# Side-chain swaps in a minibinder against a Streptomyces DUF1416 protein

The target, a DUF1416 domain-containing protein or one domain of it: MCGAKAGGPDASTIKPGETTIQGSVTRDGEPVTGYVRLLDSTGEFTAEVPTSATGQFRFYAAEGTWTVRALVPGGTADRTVVAQQGGLAEVAIAV

The starting binder, 76 residues long: NEARPVRPNTKKEWRAYAAALVRKIARDFKAAGQSFEEMMDTVRSLLSDMRGYRKKFGAKGLLSALRRAVRKIYNQ

Here is the predicted structure of the unmutated complex.
Amino acid sequence: MCGAKAGGPDASTIKPGETTIQGSVTRDGEPVTGYVRLLDSTGEFTAEVPTSATGQFRFYAAEGTWTVRALVPGGTADRTVVAQQGGLAEVAIAV
Amino acid sequence: NEARPVRPNTKKEWRAYAAALVRKIARDFKAAGQSFEEMMDTVRSLLSDMRGYRKKFGAKGLLSALRRAVRKIYNQ
């Protein structure tokens, strides 16, 4: 976990006990400014955040199956992630 | 860049949330060169992901209201 190449914020900043979904959004290998939407297992909208200056995002959510949708100028991309209670799910999204 | 699920409890709260989000995204996408119609594709995508809210609260007039908000930003 420490030093991982997943592209999300530093794992040491995760609040204790949280179930975490995080990662990065890139285009052509570079960070891209945009938005990331979290959809639950039924496809329902639950959260959306802007990416950081380095393309990063984080959600604190319940365990289960989620869809992470990146929305950037000119494109969208989805990734399915499975979050375990108290665990960290990392995802890299290329748009 | 960090969030938890947001659960609007009323029609008014949900529509205000959607409008605020659409305005924020529209300002960013306009600055990045996204066309009005490309931004409207994003609005339609957002509403398609709010199926439960649309069913629970009704969505009459919402797309039209969001289109007007986006147009206002794009005309600035």
């Amino acid at each position: 976990m420490c030093g991982a190449k997943a592209g999300g914020p530093d794992a040491s900043t995760i609040k204790p006990g949280e179930t975490t979904i995080q990662g990065s959004v890139t285009r052509d290998g570079e960070p891209v400014t945009g938005y990331v939407r979290l959809l639950d297992s039924t496809g329902e909208f639950t959260a959306e955040v802007p990416t950081s200056a380095t393309g990063q995002f984080r959600f604190y959510a319940a365990e289960g199956t989620w869809t992470v949708r990146a929305l950037v100028p000119g494109g969208t991309a989805d990734r399915t992630v499975v979050a375990q209670q108290g665990g960290l799910a990392e995802v890299a999204i290329a748009v | 860049n960090e969030a938890r699920p947001v659960r609007p409890n009323t029609k008014k709260e949900w529509r205000a949330y959607a409008a605020a989000l659409v305005r924020k995204i529209a300002r960013d996408f306009k600055a990045a060169g996204q066309s009005f119609e490309e931004m409207m594709d994003t609005v339609r995508s957002l509403l398609s992901d709010m199926r439960g809210y649309r069913k629970k609260f009704g969505a009459k007039g919402l797309l039209s209201a969001l289109r007007r908000a986006v147009r206002k930003i794009y005309n600035q």

The site lay across the target's strands and adjoining loops. The binder's N-terminal loop paired its backbone with target Thr46, Arg58 and Tyr60. Its first helix covered target Tyr35 and Phe45, while its second met Arg37, Leu39, Glu44, Phe45 and Arg69.

All structures here were modeled, so every binding effect is a prediction, not a measurement. Each mutant was compared with the parent, the best design up to that point.

## K24L and M50V

Binder Lys24 rested against target Tyr35, and binder Met50 against target Phe45. With both swapped, predicted affinity decreased. Leu24 made a backbone hydrogen bond to Tyr35 and Val50 still met Phe45, but binder Leu46 and Asp49 lost packing on target Phe45 and Arg37, respectively. Shorter, branched side chains may have fitted this surface less well.

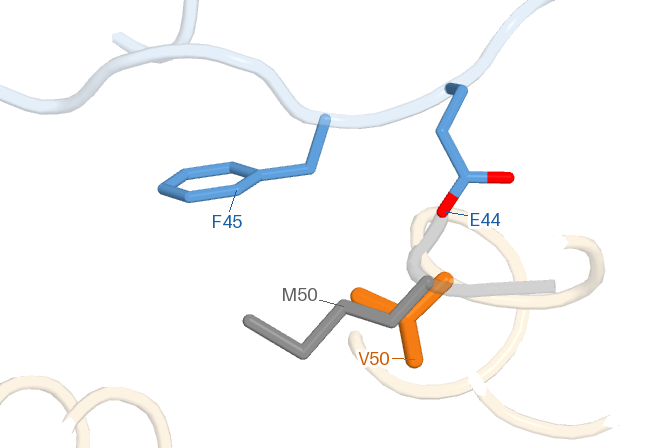
M50V near target Glu44 and Phe45, with the old side chain gray, the new one orange and target residues blue. In every panel, a dashed line is a polar contact in that particular model; the text goes by what most predictions agree on, which may be fewer bonds.

## D28W and M50Y

Binder Asp28 hydrogen-bonded to target Tyr35 and lay against it, while binder Met50 touched target Phe45. Two aromatic replacements brought a large predicted loss. Trp28 traded Tyr35 for target Thr33, Gly34, Val72 and Pro73, and Tyr50 added a hydrogen bond to target Arg37. Although other contacts also formed, binder Leu21 and Leu46 came off Phe45, suggesting that the added bulk disturbed the helices' seating.

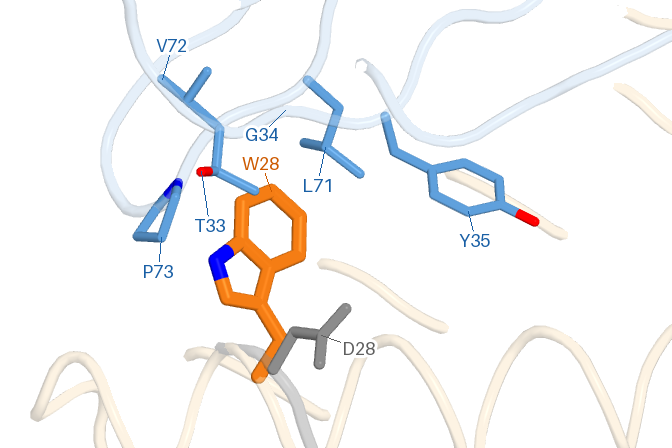
D28W beside target Thr33, Gly34, Tyr35, Val72 and Pro73.

## R4F and D49R

Binder Arg4 formed a salt bridge with target Glu18 and leaned on Tyr60, close to the like-charged Lys15. Binder Asp49 paired with target Arg37 and Arg69, touched Leu39 and bonded to Phe45 through the backbone. Computed binding went down sharply, and the mutant could not be placed reliably on the target. An arginine facing two arginines would plausibly be repelled, though R4F may have contributed.

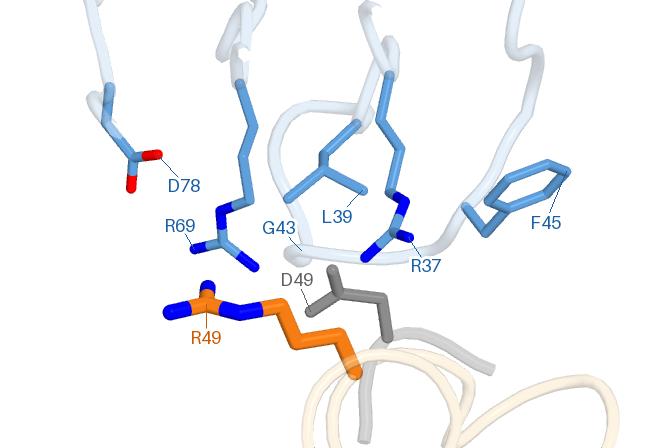
D49R laid onto the parent's pose, near target Arg37, Leu39, Phe45 and Arg69.

## T42Y

Binder Thr42, in the second helix, only grazed target Leu71. Tyrosine was predicted to be advantageous, and this mutant became the parent. Tyr42 lay against target Glu48 and hydrogen-bonded to it, probably because the long ring carried a hydroxyl across a gap that threonine could not span. Binder Arg51 also settled onto target Gly43 and Glu44, while binder Leu21, Asp28 and Gln34 lost some packing.

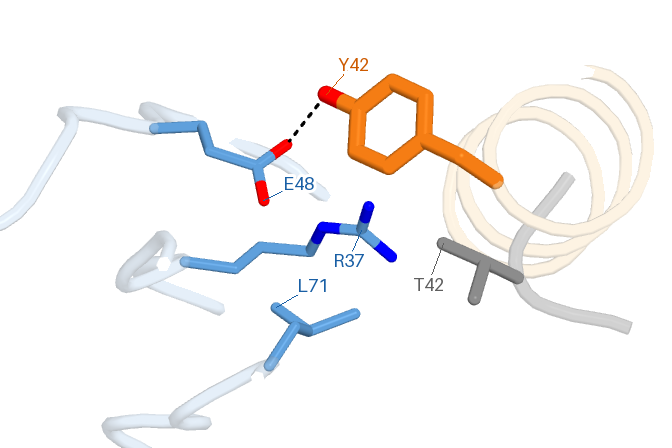
T42Y among target Arg37, Glu48 and Leu71.

## S45A and R51Y

Binder Ser45 held target Arg37 through both side-chain and backbone hydrogen bonds. Binder Arg51 lay on target Gly43 and Glu44, with a backbone bond to the latter. The mutant was far inferior by the score. The backbone bonds survived, but the serine hydroxyl's bond and the packing at position 51 disappeared. Losing that hydroxyl or the positive charge near Glu44 could each have been costly.

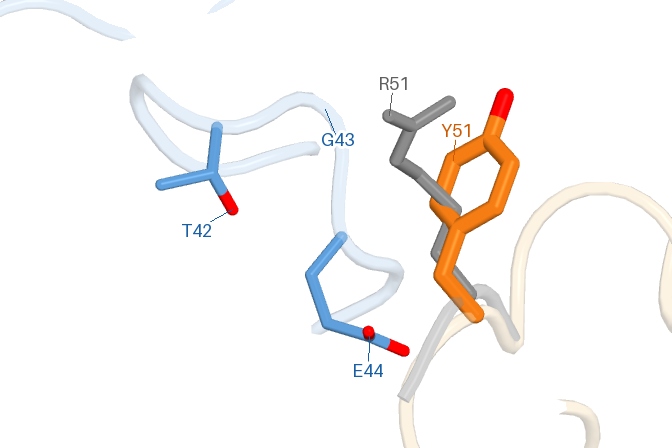
R51Y beside target Thr42, Gly43 and Glu44.

## A3V and R51K

Binder Ala3 touched target Phe59 and paired its backbone with Arg58 and Tyr60, while binder Arg51 covered target Gly43 and Glu44. These conservative swaps lowered predicted affinity. Val3 kept the pairing and reached target Val49, but binder Pro5 left target Trp66, and Lys51 no longer packed on Glu44. Valine may have nudged the loop, or lysine may have been a poor substitute for arginine's flat guanidinium group.

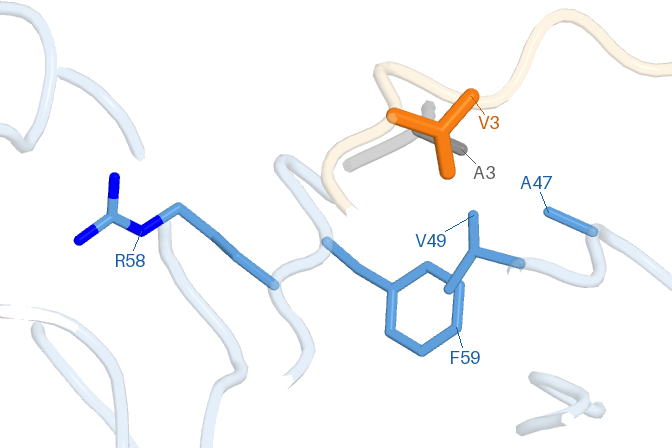
A3V among target Ala47, Val49, Arg58 and Phe59.

## D28G and L46F

Binder Asp28 supplied a hydrogen bond to target Tyr35, and binder Leu46 sat on target Phe45. The pair of swaps was predicted to be damaging. Gly28 scarcely reached Tyr35, Phe46 stayed on Phe45, and binder Arg51 lost its packing, although binder Met50 and Tyr53 gained some. Glycine removed a polar contact and tends to destabilize helices, either of which might explain the loss.

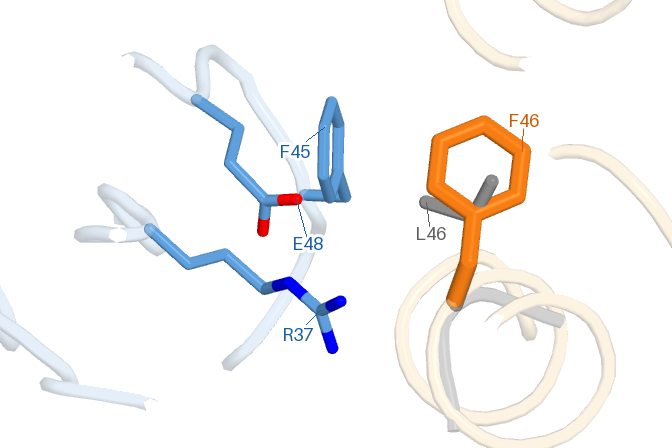
L46F near target Arg37, Phe45 and Glu48.

## E2V and R4Q

Binder Glu2 formed salt bridges with target Lys15 and Arg58, and binder Arg4 with target Glu18. Neutralizing both sent computed binding steeply down. Val2 and Gln4 both lay against target Tyr60, but the salt bridges were gone. Farther away, binder Phe29 and Tyr42 lost packing on target Tyr35 and Glu48, respectively. The loop's charge pairing apparently mattered more than relieving the repulsion between Arg4 and Lys15.

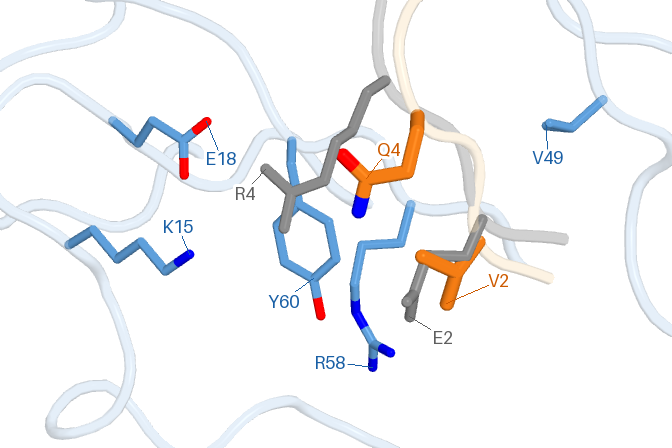
E2V and R4Q near target Lys15, Glu18, Arg58 and Tyr60.

## I25R and D28Q

Binder Ile25 packed against target Tyr35, and binder Asp28 hydrogen-bonded to the same residue. Predicted affinity increased, and both swaps were carried forward. Arg25 preserved the packing and added a salt bridge to target Glu48, while Gln28 kept the hydrogen bond. Arginine likely suited this spot because its long stem could lie on the ring while its charged tip reached the acid. The two swaps were never tested separately.

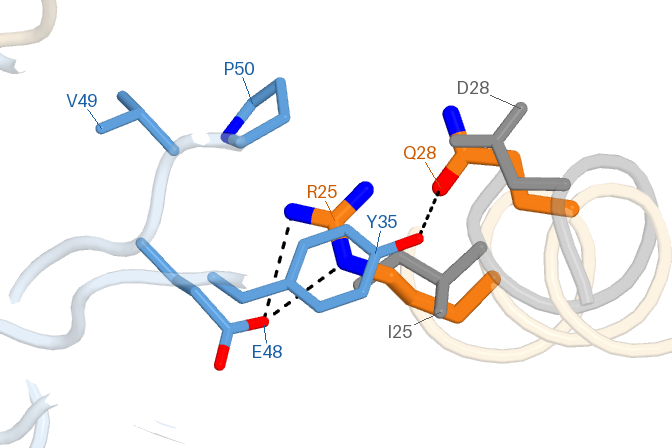
I25R and D28Q beside target Tyr35, Glu48, Val49 and Pro50.

## N1Q and A19F

Binder Asn1 hydrogen-bonded to the backbone of target Pro50 and Thr51, touched Ser52 and paired its own backbone with Arg58. Binder Ala19 had no lasting target contact. The swaps were predicted to be tolerated, with no clear change, and the parent stayed. Gln1 exchanged the bonds to Pro50 and Thr51 for packing, perhaps an even trade, while Phe19 remained out of contact.

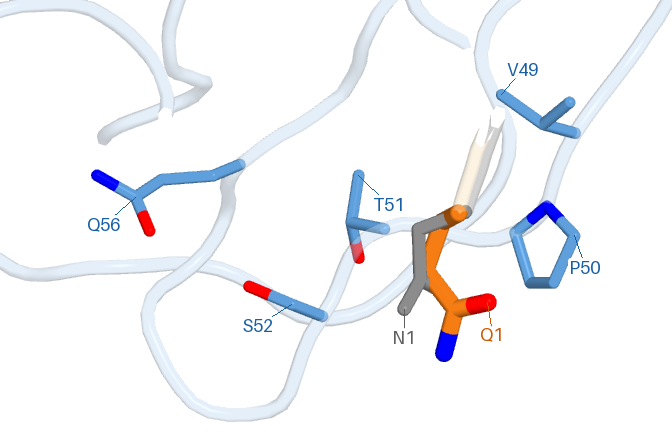
N1Q near target Pro50, Thr51, Ser52 and Gln56.

## A16E and K72E

Neither binder Ala16, in the first helix, nor binder Lys72, in the third, consistently touched the target. Computed binding went up, making this mutant the parent. The glutamates also stayed clear of the target, so no direct contact explained the gain. Elsewhere, binder Arg25 and Tyr53 added backbone-mediated bonds to target Glu48 and Glu44, respectively, and binder Met50 regained target Phe45. Binder Arg51 lost its packing and a bond to target Thr42. An indirect effect of charge or helix position was possible.

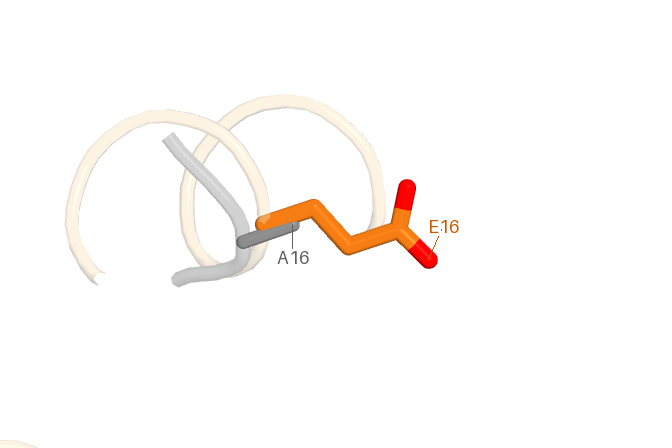
A16E, with no target residue close enough to be drawn.

## Y42I and R51E

Binder Tyr42 packed on and hydrogen-bonded to target Glu48, whereas binder Arg51 now held only a backbone bond to target Glu44. The result was a predicted loss. Ile42 merely brushed target Arg37, and Glu51 hardly met Glu44. Giving up Glu48 fitted the earlier benefit of tyrosine, although placing an acid near Glu44 may also have hurt.

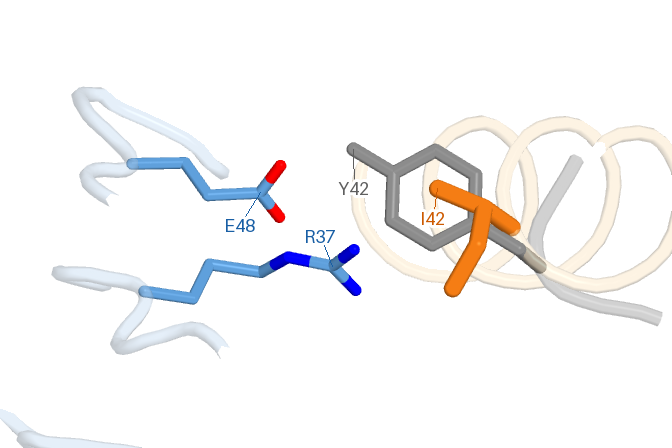
Y42I near target Arg37 and Glu48.

## F29Y and D49Y

Binder Phe29 lay on target Tyr35, and binder Asp49 bridged target Arg37 and Arg69. The double tyrosine mutant was inferior by the score. Tyr29 kept its contact, while Tyr49 covered Arg37, Leu39 and Arg69 and hydrogen-bonded to Arg69. Both salt bridges vanished, however, as did backbone bonds at binder Ser45 and Arg51 and the packing of binder Pro5 on target Thr46. A neutral ring probably could not replace the carboxylate.

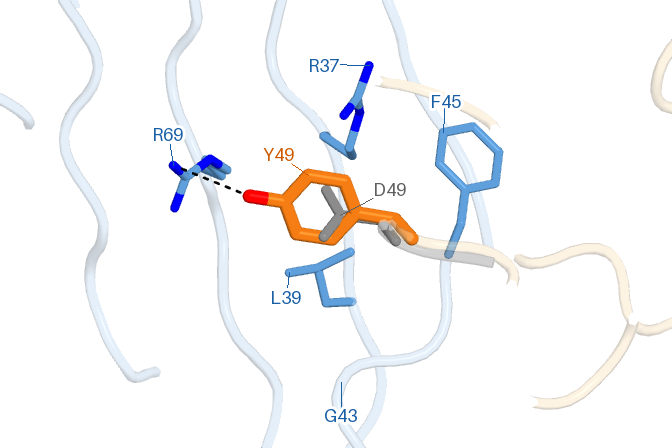
D49Y among target Arg37, Leu39, Phe45 and Arg69.

## R4M and L21A

Binder Arg4 engaged target Glu18 and Tyr60, and binder Leu21 packed against target Phe45. Predicted affinity decreased. Met4 stayed on Tyr60 without the salt bridge, and Ala21 fell out of steady contact. A new hydrogen bond from binder Glu2 to Tyr60 evidently did not make up for the missing charge pair, the reduced cover on Phe45, or both.

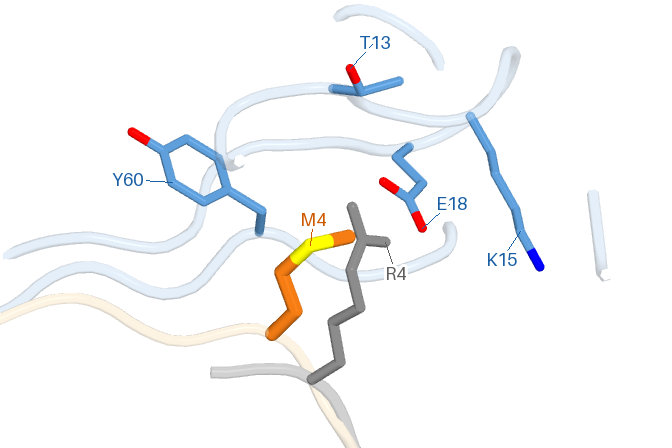
R4M near target Thr13, Lys15, Glu18 and Tyr60.

## N1Q and A19F with Glu16 and Glu72 present

These swaps were repeated on the newer parent, where binder Asn1 still bonded to target Pro50 and Thr51 and binder Ala19 had no stable contact. Computed binding was again essentially unchanged, and neither swap was kept. Gln1 retained only its contact with target Ser52 and the backbone pairing with Arg58, while Phe19 stayed off the interface. The asparagine's side-chain bonds therefore seemed dispensable.

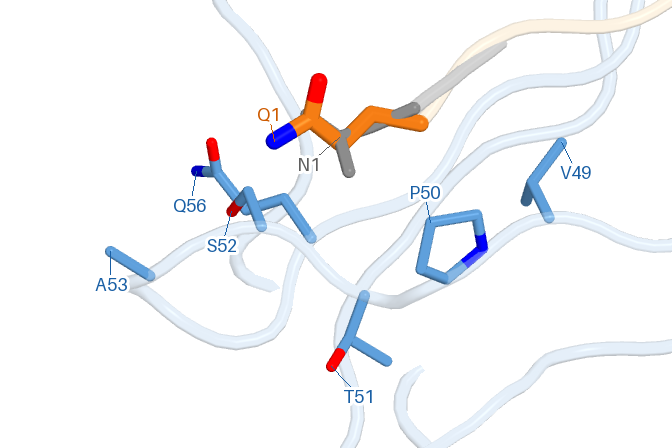
N1Q near target Pro50, Thr51, Ser52 and Ala53.

## D49G

Binder Asp49 lay against target Arg37 and Leu39, formed salt bridges with Arg37 and Arg69, and bonded to Phe45 through the backbone. This lone swap was predicted to be severely damaging. Gly49 kept only the backbone bond, and binder Pro5 and Arg51 lost contacts with target Thr46 and Glu44, respectively. The aspartate thus appeared to be an anchor, although glycine's flexibility may have added to the cost.

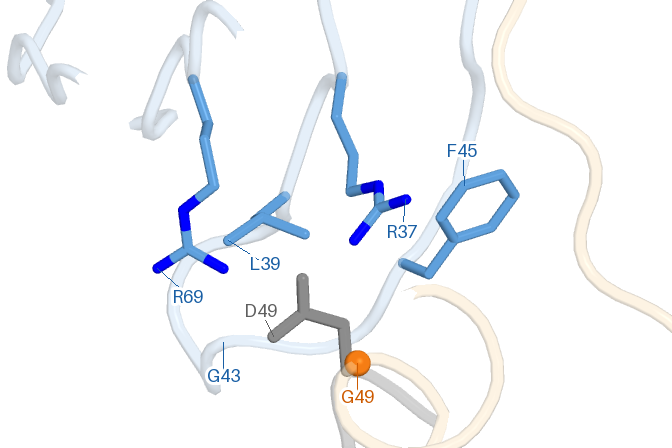
D49G beside target Arg37, Leu39, Phe45 and Arg69.

## The resulting design

The best design combined T42Y, I25R, D28Q, A16E and K72E. Its predicted binding was far stronger than that of the starting binder, and its interface was modeled with confidence.

Its sequence: NEARPVRPNTKKEWREYAAALVRKRARQFKAAGQSFEEMMDYVRSLLSDMRGYRKKFGAKGLLSALRRAVREIYNQ

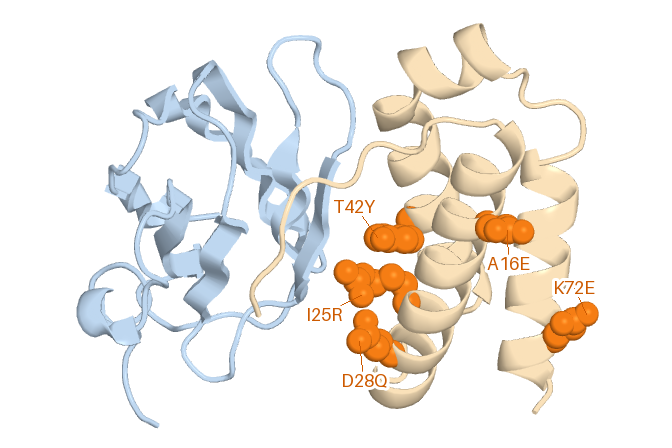
The whole final complex, with the target pale blue, the binder pale orange and side chains that differ from the start shown as orange spheres.

## What the predictions favored at this site

The predictions favored an acid at binder position 49, facing target Arg37 and Arg69, and long hydrogen-bond donors at positions 42 and 25, where tyrosine and arginine reached target Glu48. Asp49 and Tyr42 had the firmest support, each having been tested by a single swap.

Paired swaps pointed more tentatively to keeping binder Glu2 and Arg4 opposite complementary charges, Ala3 small, and the Ser45 hydroxyl on target Arg37. They also favored a polar partner for target Tyr35 at binder position 28, and hydrophobic cover of target Phe45 by binder Leu21, Leu46 and Met50. Every mutant replacing binder Arg51 scored lower, though its role remained unclear. Binder positions 1 and 19 looked permissive, and the glutamates at 16 and 72 were favored together without touching the target.

The changes to avoid, by these predictions, were removing or reversing the charge at binder position 49, stripping the N-terminal loop of its salt bridges, and putting glycine or bulky aromatics in place of the helices' polar contact residues.